# Mutating a minibinder against an archaeal PUA-like domain

The target is the rRNA small subunit methyltransferase F RNA-binding PUA-like domain-containing protein from a Candidatus Woesearchaeota archaeon.

Target sequence: MSGLRNLKVLKSKEVKEIKQLIEKQFGAVVEGNLVFFLNTKENKIFISNQDIGLINFNDFNVNSIGLYLGELYNNEFRPSVEGAQLIAKTATKNILEVSREEALQYLQGKDIEKQTELQGFIILKCGSDIIGSTRKKEGKLLNFFPKQRRLPESVA

Starting minibinder: MKRVRLTLRQIGEEVYELEIQIDGGEPKRRVISEEDLVEGGMRFMLEQGLDNPIRAVLHLVKLLDKHDFALEFGPNEVTLDFEFSDEN

The predicted pose of the binder on its target:
Amino acid sequence: MSGLRNLKVLKSKEVKEIKQLIEKQFGAVVEGNLVFFLNTKENKIFISNQDIGLINFNDFNVNSIGLYLGELYNNEFRPSVEGAQLIAKTATKNILEVSREEALQYLQGKDIEKQTELQGFIILKCGSDIIGSTRKKEGKLLNFFPKQRRLPESVA
Amino acid sequence: MKRVRLTLRQIGEEVYELEIQIDGGEPKRRVISEEDLVEGGMRFMLEQGLDNPIRAVLHLVKLLDKHDFALEFGPNEVTLDFEFSDEN
């Protein structure tokens, strides 16, 4: 229950700024009647469907809403796994295809050794699947896959 | 293409039940510890014919994130409905 104390419902101006970052970085539009939350401790953005009222805890339907969208980082927006999937639906740039092997390495928590001319945060795609986001650093694509969700490395 | 319903129930401290229903068929269930949620959940999905490890993990992560959010706001059970293929 401690997490609830750190959630702030964002106002229209704050929501607009986040949507502008997403549009600038990915050419994407986050549509819908959504409520945005900021976890003030972690700078993480969550969204939920506004149609279930203005935060009715007894009637909140998590089966159709409620997702971690991403994190605010140095005036940029870093999508989460599910956030990247949502953003990719309308994204026009900064999407990079990876191989099945590269995708598996990413899910295991490894950086991907892959060259790209793309800059900033990049959404990773394997076929029709969006696996998360990355950023290029020193010739590698950094791993941001959630630590607690990582597959174990195979035993050699 | 399969139509899948995944349900995650917290049935105890660090103990969960993962339920899979495919194409409206008989639901299958497995009790999984928190430590083994991702690998154990993935292997359970593969056993049920959802034979794409990448896609299985991505759906599990989504389900787990919804569960984490639900713990802050409500029920001890979350469900994810989706279409699954082994295509990558």
């Amino acid at each position: 229950m401690s997490g609830l104390r750190n959630l702030k419902v964002l106002k229209s101006k704050e929501v607009k700024e986040i949507k502008q970052l997403i549009e600038k970085q990915f050419g994407a539009v986050v549509e819908g009647n959504l409520v945005f939350f900021l976890n003030t401790k972690e700078n993480k953005i969550f969204i939920s469907n506004q149609d279930i009222g203005l935060i009715n805890f007894n009637d909140f339907n998590v089966n159709s809403i409620g997702l971690y969208l991403g994190e605010l980082y140095n005036n940029e927006f870093r999508p989460s796994v599910e956030g990247a999937q949502l953003i990719a639906k309308t994204a026009t740039k900064n999407i990079l295809e990876v191989s099945r092997e590269e995708a598996l390495q990413y899910l295991q928590g490894k950086d991907i050794e892959k060259q790209t001319e793309l800059q900033g945060f990049i959404i990773l795609k394997c076929g029709s699947d969006i696996i998360g986001s990355t950023r290029k650093k020193e010739g590698k694509l950094l791993n941001f896959f959630p630590k607690q969700r990582r597959l174990p490395e195979s035993v050699a | 293409m399969k139509r899948v319903r995944l349900t995650l129930r917290q049935i105890g401290e660090e103990v969960y039940e993962l339920e899979i229903q495919i194409d409206g068929g008989e639901p299958k269930r497995r009790v999984i510890s928190e430590e083994d949620l991702v690998e154990g959940g993935m292997r359970f999905m593969l056993e049920q014919g959802l034979d794409n490890p990448i896609r299985a993990v991505l759906h599990l992560v989504k389900l787990l994130d919804k569960h984490d959010f639900a713990l802050e706001f409500g029920p001890n059970e979350v469900t994810l409905d989706f279409e699954f293929s082994d295509e990558n």

All structures and changes in binding described here were predicted by computation, and none was measured.

## 1. Asn52His

Binder Asn52, in the loop before helix 2, grazed target Arg100. Histidine here ranked lower than the starting design. His52 brushed target Asp129 instead, and despite gains elsewhere, binder Ile54 and Leu58 lost their packing on target Arg100 and Asp129, respectively. The ring may have unsettled its neighbors.

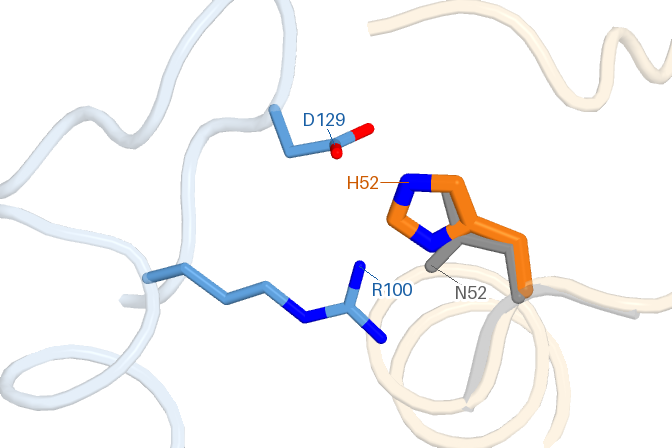
Asn52His near target Arg100 and Asp129, with the old side chain gray, the new one orange and target residues blue. Here and below, any dashes link polar atoms that lie close in one sampled model; some don't hold up in repeat predictions, and the text doesn't count them.

## 2. Pro53Val

Binder Pro53 opened helix 2 and lay only lightly against target Arg100. The calculation strongly disfavored valine, and no reliable bound arrangement emerged. So faint a contact cannot explain this, though a β-branched residue may start the helix poorly.

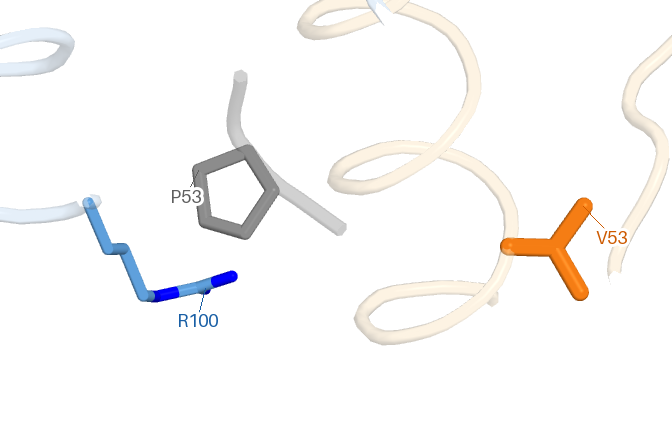
Pro53Val, overlaid on the earlier design's pose, beside target Arg100.

## 3. Leu58Phe

Leu58, on binder helix 2, rested against target Asp129 and Ile131. With phenylalanine the candidate was far inferior by the score and could not be placed confidently on the target. The rigid ring was probably too bulky for the site.

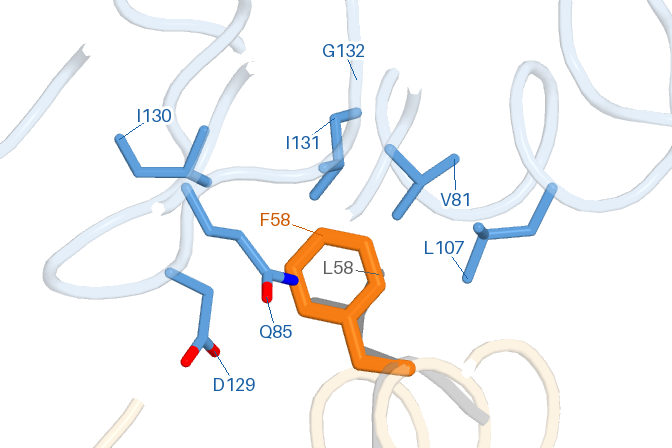
Leu58Phe among target Val81, Gln85, Leu107, Asp129 and Ile131.

## 4. Leu58Ala/Asn88Arg

This candidate shortened the same leucine and replaced the binder's terminal Asn88, which skimmed target Arg100, Cys126, Gly127 and Asp129. It ranked far lower, again without a dependable pose. Alanine may have left a cavity over target Ile131, or arginine may have repelled target Arg100; the effects could not be separated.

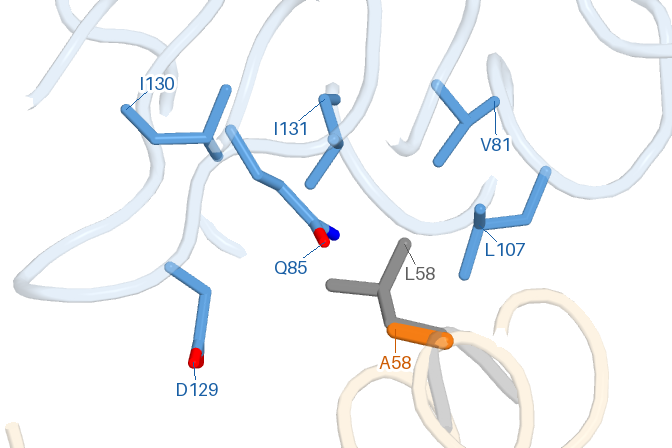
Leu58Ala, overlaid on the earlier design's pose, near target Leu107, Asp129 and Ile131.

## 5. Arg43Asn/Asn52His/Glu72Met

Binder Arg43, in helix 1, had no lasting target contact, and Asn52 grazed target Arg100. Glu72, in helix 2, just reached target Gly3, Leu4 and Leu7. The calculation favored the combination, and all three mutations entered the current lead.

Met72 packed against target Gly3, Leu7 and Phe46, while Asn43 stayed clear and His52 behaved much as before. Replacing a charge with a flexible nonpolar chain beside a hydrophobic patch is the likeliest explanation, since Asn52His alone had ranked lower, but Glu72Met was never isolated.

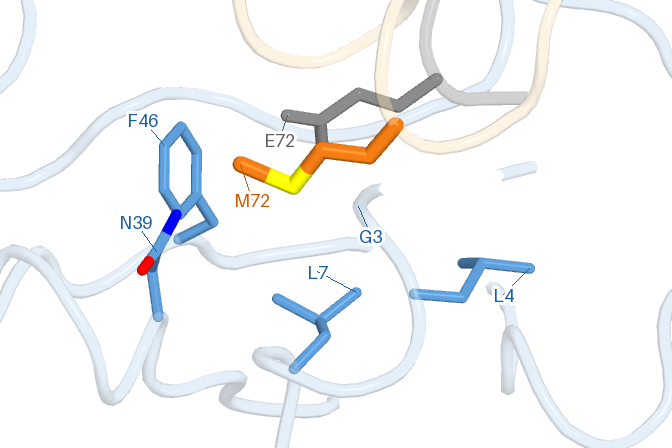
Glu72Met beside target Gly3, Leu4, Leu7 and Phe46.

## 6. Pro53Lys/Arg55Asn

Near the start of binder helix 2, Pro53 brushed target Arg100, while Arg55 hydrogen-bonded to target Ser128 and made a salt bridge with Asp129. The candidate ranked level with the current lead and was not kept.

Lys53 hydrogen-bonded to the backbone of target Ala156, and both Asn55 and His52 hydrogen-bonded to target Asp129. These bonds may have offset the lost salt bridge. Proline was evidently not indispensable at position 53.

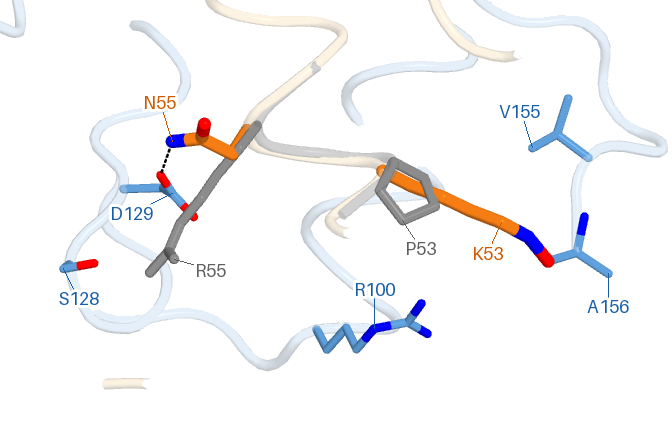
Pro53Lys/Arg55Asn with target Arg100, Ser128, Asp129 and Ala156.

## 7. Leu58Phe

Phenylalanine was tried in the current lead, where binder Leu58 lay against target Ile131. It was heavily disfavored by the calculation. This time a pose emerged, with the ring contacting target Leu107, Ile130 and Ile131, while binder Met72 lost target Leu7. Touching more of the target did not mean fitting it better, and the ring may have wedged the helix out of its preferred seat.

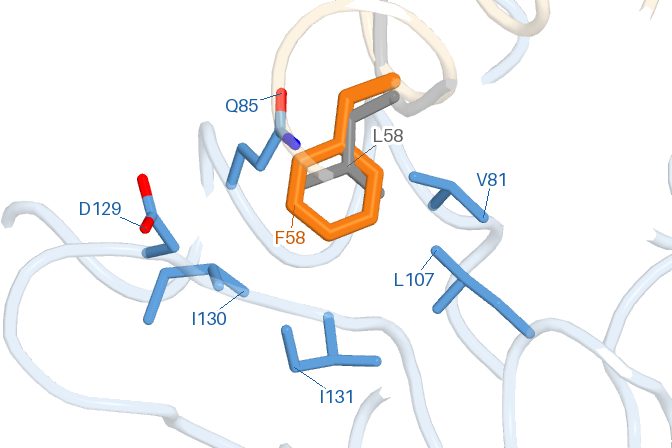
Leu58Phe beside target Leu107, Asp129, Ile130 and Ile131.

## 8. Glu39Asp/Val57Tyr

Glu39, in binder helix 1, leaned on target Pro152, and Val57, in helix 2, on target Leu107 and Leu151. The pair made no clear difference by the score, so the current lead stood.

Asp39 retained its partner. Tyr57 kept both leucines, added target Phe145 and Arg149, and hydrogen-bonded to the Arg149 backbone. However, binder Val61 lost target Phe145, and Met72 and Phe73 each shed some packing, so the tyrosine seems to have redistributed contact without improving it.

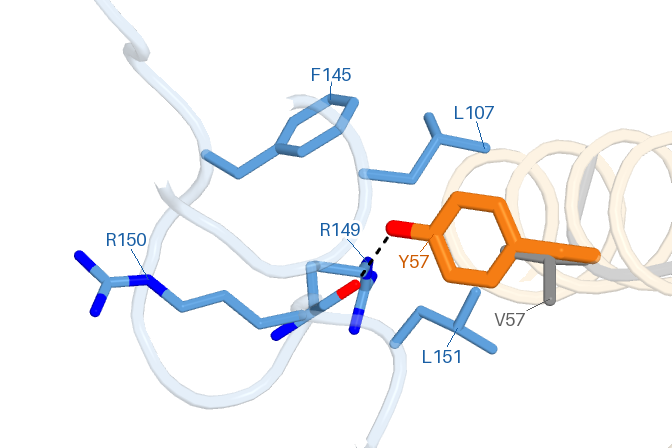
Val57Tyr among target Leu107, Phe145, Arg149 and Leu151.

## 9. Phe73Leu

Phe73, at the end of binder helix 2, nestled among target Leu4, Ile52, Phe57 and Phe60. Leucine left the ranking essentially unchanged and was not adopted. It contacted target Ile52, Phe57 and Ile65, and binder Pro75 also reached target Phe57. This patch apparently accepts aliphatic as well as aromatic bulk.

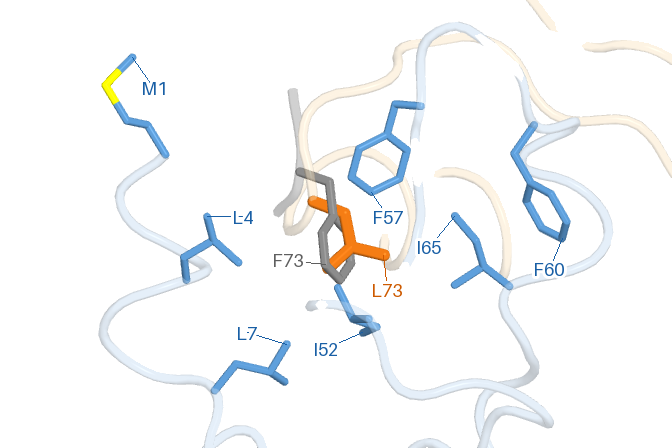
Phe73Leu near target Leu4, Ile52, Phe57, Phe60 and Ile65.

## 10. Pro53Arg/Leu58Ile/Gly74Lys

Binder Pro53 skimmed target Arg100, Leu58 sat on target Ile131, and Gly74, just after helix 2, had no persistent contact. The candidate ranked far below the current lead.

The binder shifted on the target. Arg53 hydrogen-bonded to the backbone of target Ala156, Ile58 still met target Ile131, and Lys74 grazed target Asn61. Because Lys53 had been tolerated with the same bond, suspicion falls more on isoleucine's branching or the loss of a flexible glycine, though neither was tested alone.

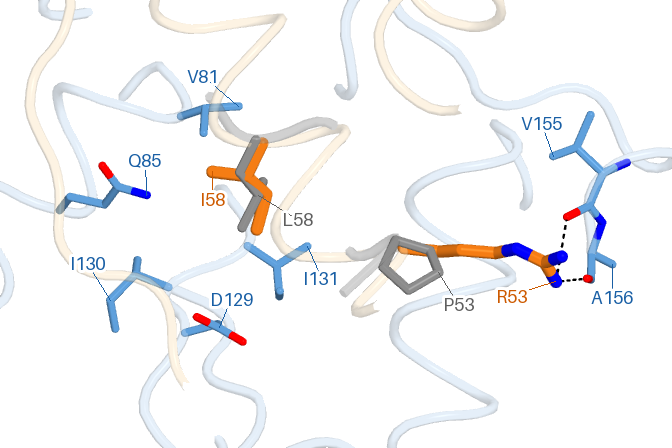
Pro53Arg and Leu58Ile with target Asp129, Ile131, Val155 and Ala156.

## 11. Asp36Asn

Asp36, in a binder loop, made no consistent contact with the target. Its neutral counterpart was superior by the score and joined the current lead. Asn36 also stayed away from the target, although binder Asn88 gained a hydrogen bond to target Arg100. The contacts offer no direct explanation for the mutation's effect.

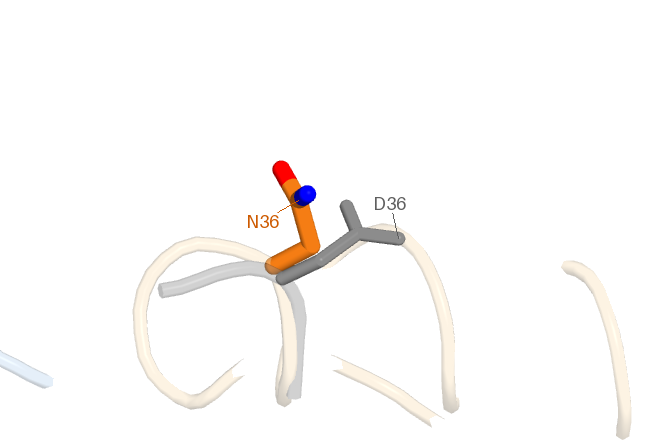
Asp36Asn, with no target residue close enough to be drawn.

## 12. Glu39Lys/Ile54Pro

Binder Glu39 rested on target Pro152 and Val155, and Ile54, early in helix 2, on target Arg100 and Leu107. The calculation disfavored this pair.

Lys39 kept only Pro152, and Pro54 only Leu107. Some packing formed elsewhere, but binder Met42 lost target Leu151, Val57 lost target Leu107, and Arg55 no longer bonded to target Ser128. Proline may have reshaped the helix's first turn, although the charge reversal could also have contributed.

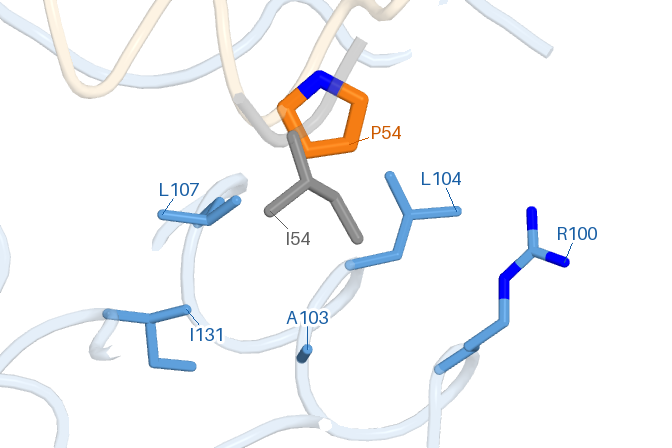
Ile54Pro near target Arg100, Leu104, Leu107 and Ile131.

## 13. Val57Ala

Binder Val57 spanned target Leu107 and Leu151. Trimming it to alanine was neither favored nor disfavored, and valine stayed. Ala57 held on to Leu151 alone. Together with the tyrosine result, this suggests that side-chain size matters little here.

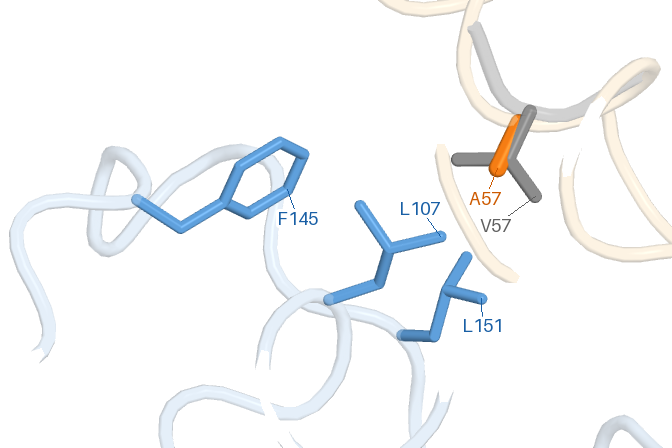
Val57Ala beside target Leu107, Phe145 and Leu151.

## 14. Lys66Ala/Asn88Asp

In the current lead, helix 2's Lys66 lay against target Asn63 and hydrogen-bonded to its backbone, while terminal Asn88 hydrogen-bonded to target Arg100. The candidate ranked higher, and both mutations were carried forward.

Asp88 formed a salt bridge with target Arg100, and Ala66 merely brushed target Gly66. Binder Phe69 gained target Leu7, although nearby packing was lost and binder Asp65 approached the like-charged target Glu82. Charge pairing and alanine's preference for helices are both plausible contributors, but neither mutation was isolated.

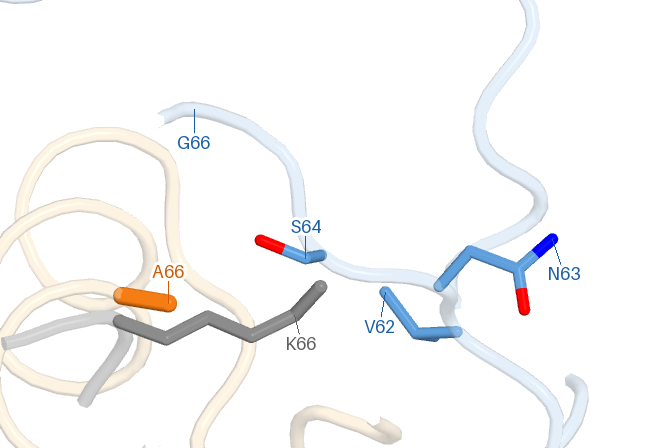
Lys66Ala near target Val62, Asn63, Ser64 and Gly66.

## 15. Val57Ala

In the updated lead, binder Val57 still touched target Leu107 and Leu151. Alanine was indistinguishable by the score and was not retained. It again gave up Leu107, while binder Glu39 gained a hydrogen bond to target Ser154. Valine's extra packing appeared dispensable in this background too.

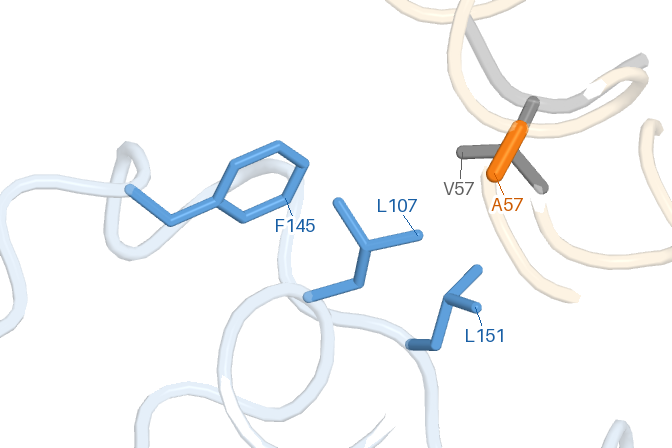
Val57Ala with target Leu107, Phe145 and Leu151.

## What the predictions favor

The best design was candidate 14, carrying Asp36Asn/Arg43Asn/Asn52His/Lys66Ala/Glu72Met/Asn88Asp. It ranked far higher than the start, with a confidently predicted interface.

Final sequence: MKRVRLTLRQIGEEVYELEIQIDGGEPKRRVISEENLVEGGMNFMLEQGLDHPIRAVLHLVKLLDAHDFALMFGPNEVTLDFEFSDED

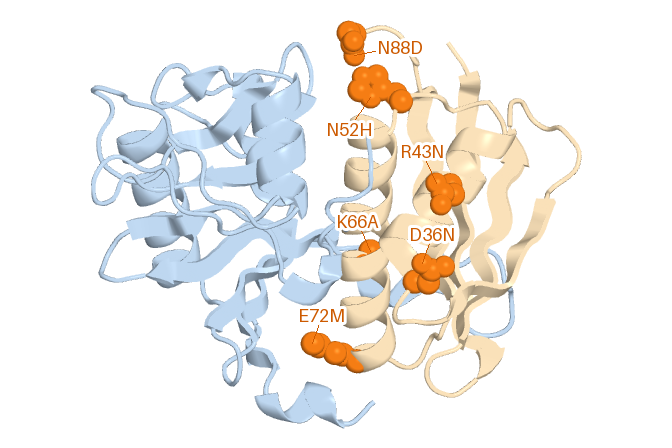
The final complex, with the target pale blue, the binder pale orange and side chains that differ from the start as orange spheres.

Binder helix 2 carried most of the modelled interface. The predictions favor hydrophobic residues along it: Ile54 against target Leu107, Leu58 against target Ile131, and Val61 against target Val81 and Phe145. Further along, binder Phe69, Met72 and Phe73 covered the nonpolar patch around target Leu4, Leu7 and Phe37. Position 73 also accepted leucine, and position 57 accepted both small and large side chains. From helix 1, Val38, Glu39 and Met42 rested on the target's C-terminal stretch.

Around this core, the preferred design paired opposite charges: binder Asp65 and Asp68 with target Arg149, Asp88 with target Arg100, and Arg55 with target Asp129. Position 55 also tolerated asparagine alongside Lys53. Binder positions 61, 65, 68 and 69 were never varied, so their roles rest on modelled contacts alone.

The clearest predicted warning is to keep Leu58, since phenylalanine ranked far lower in both backgrounds, as did the combinations containing alanine or isoleucine. The calculation also argues against valine at binder position 53 and, less certainly because they came with other mutations, against proline at 54, lysine at 39 or 74, and arginine at 88.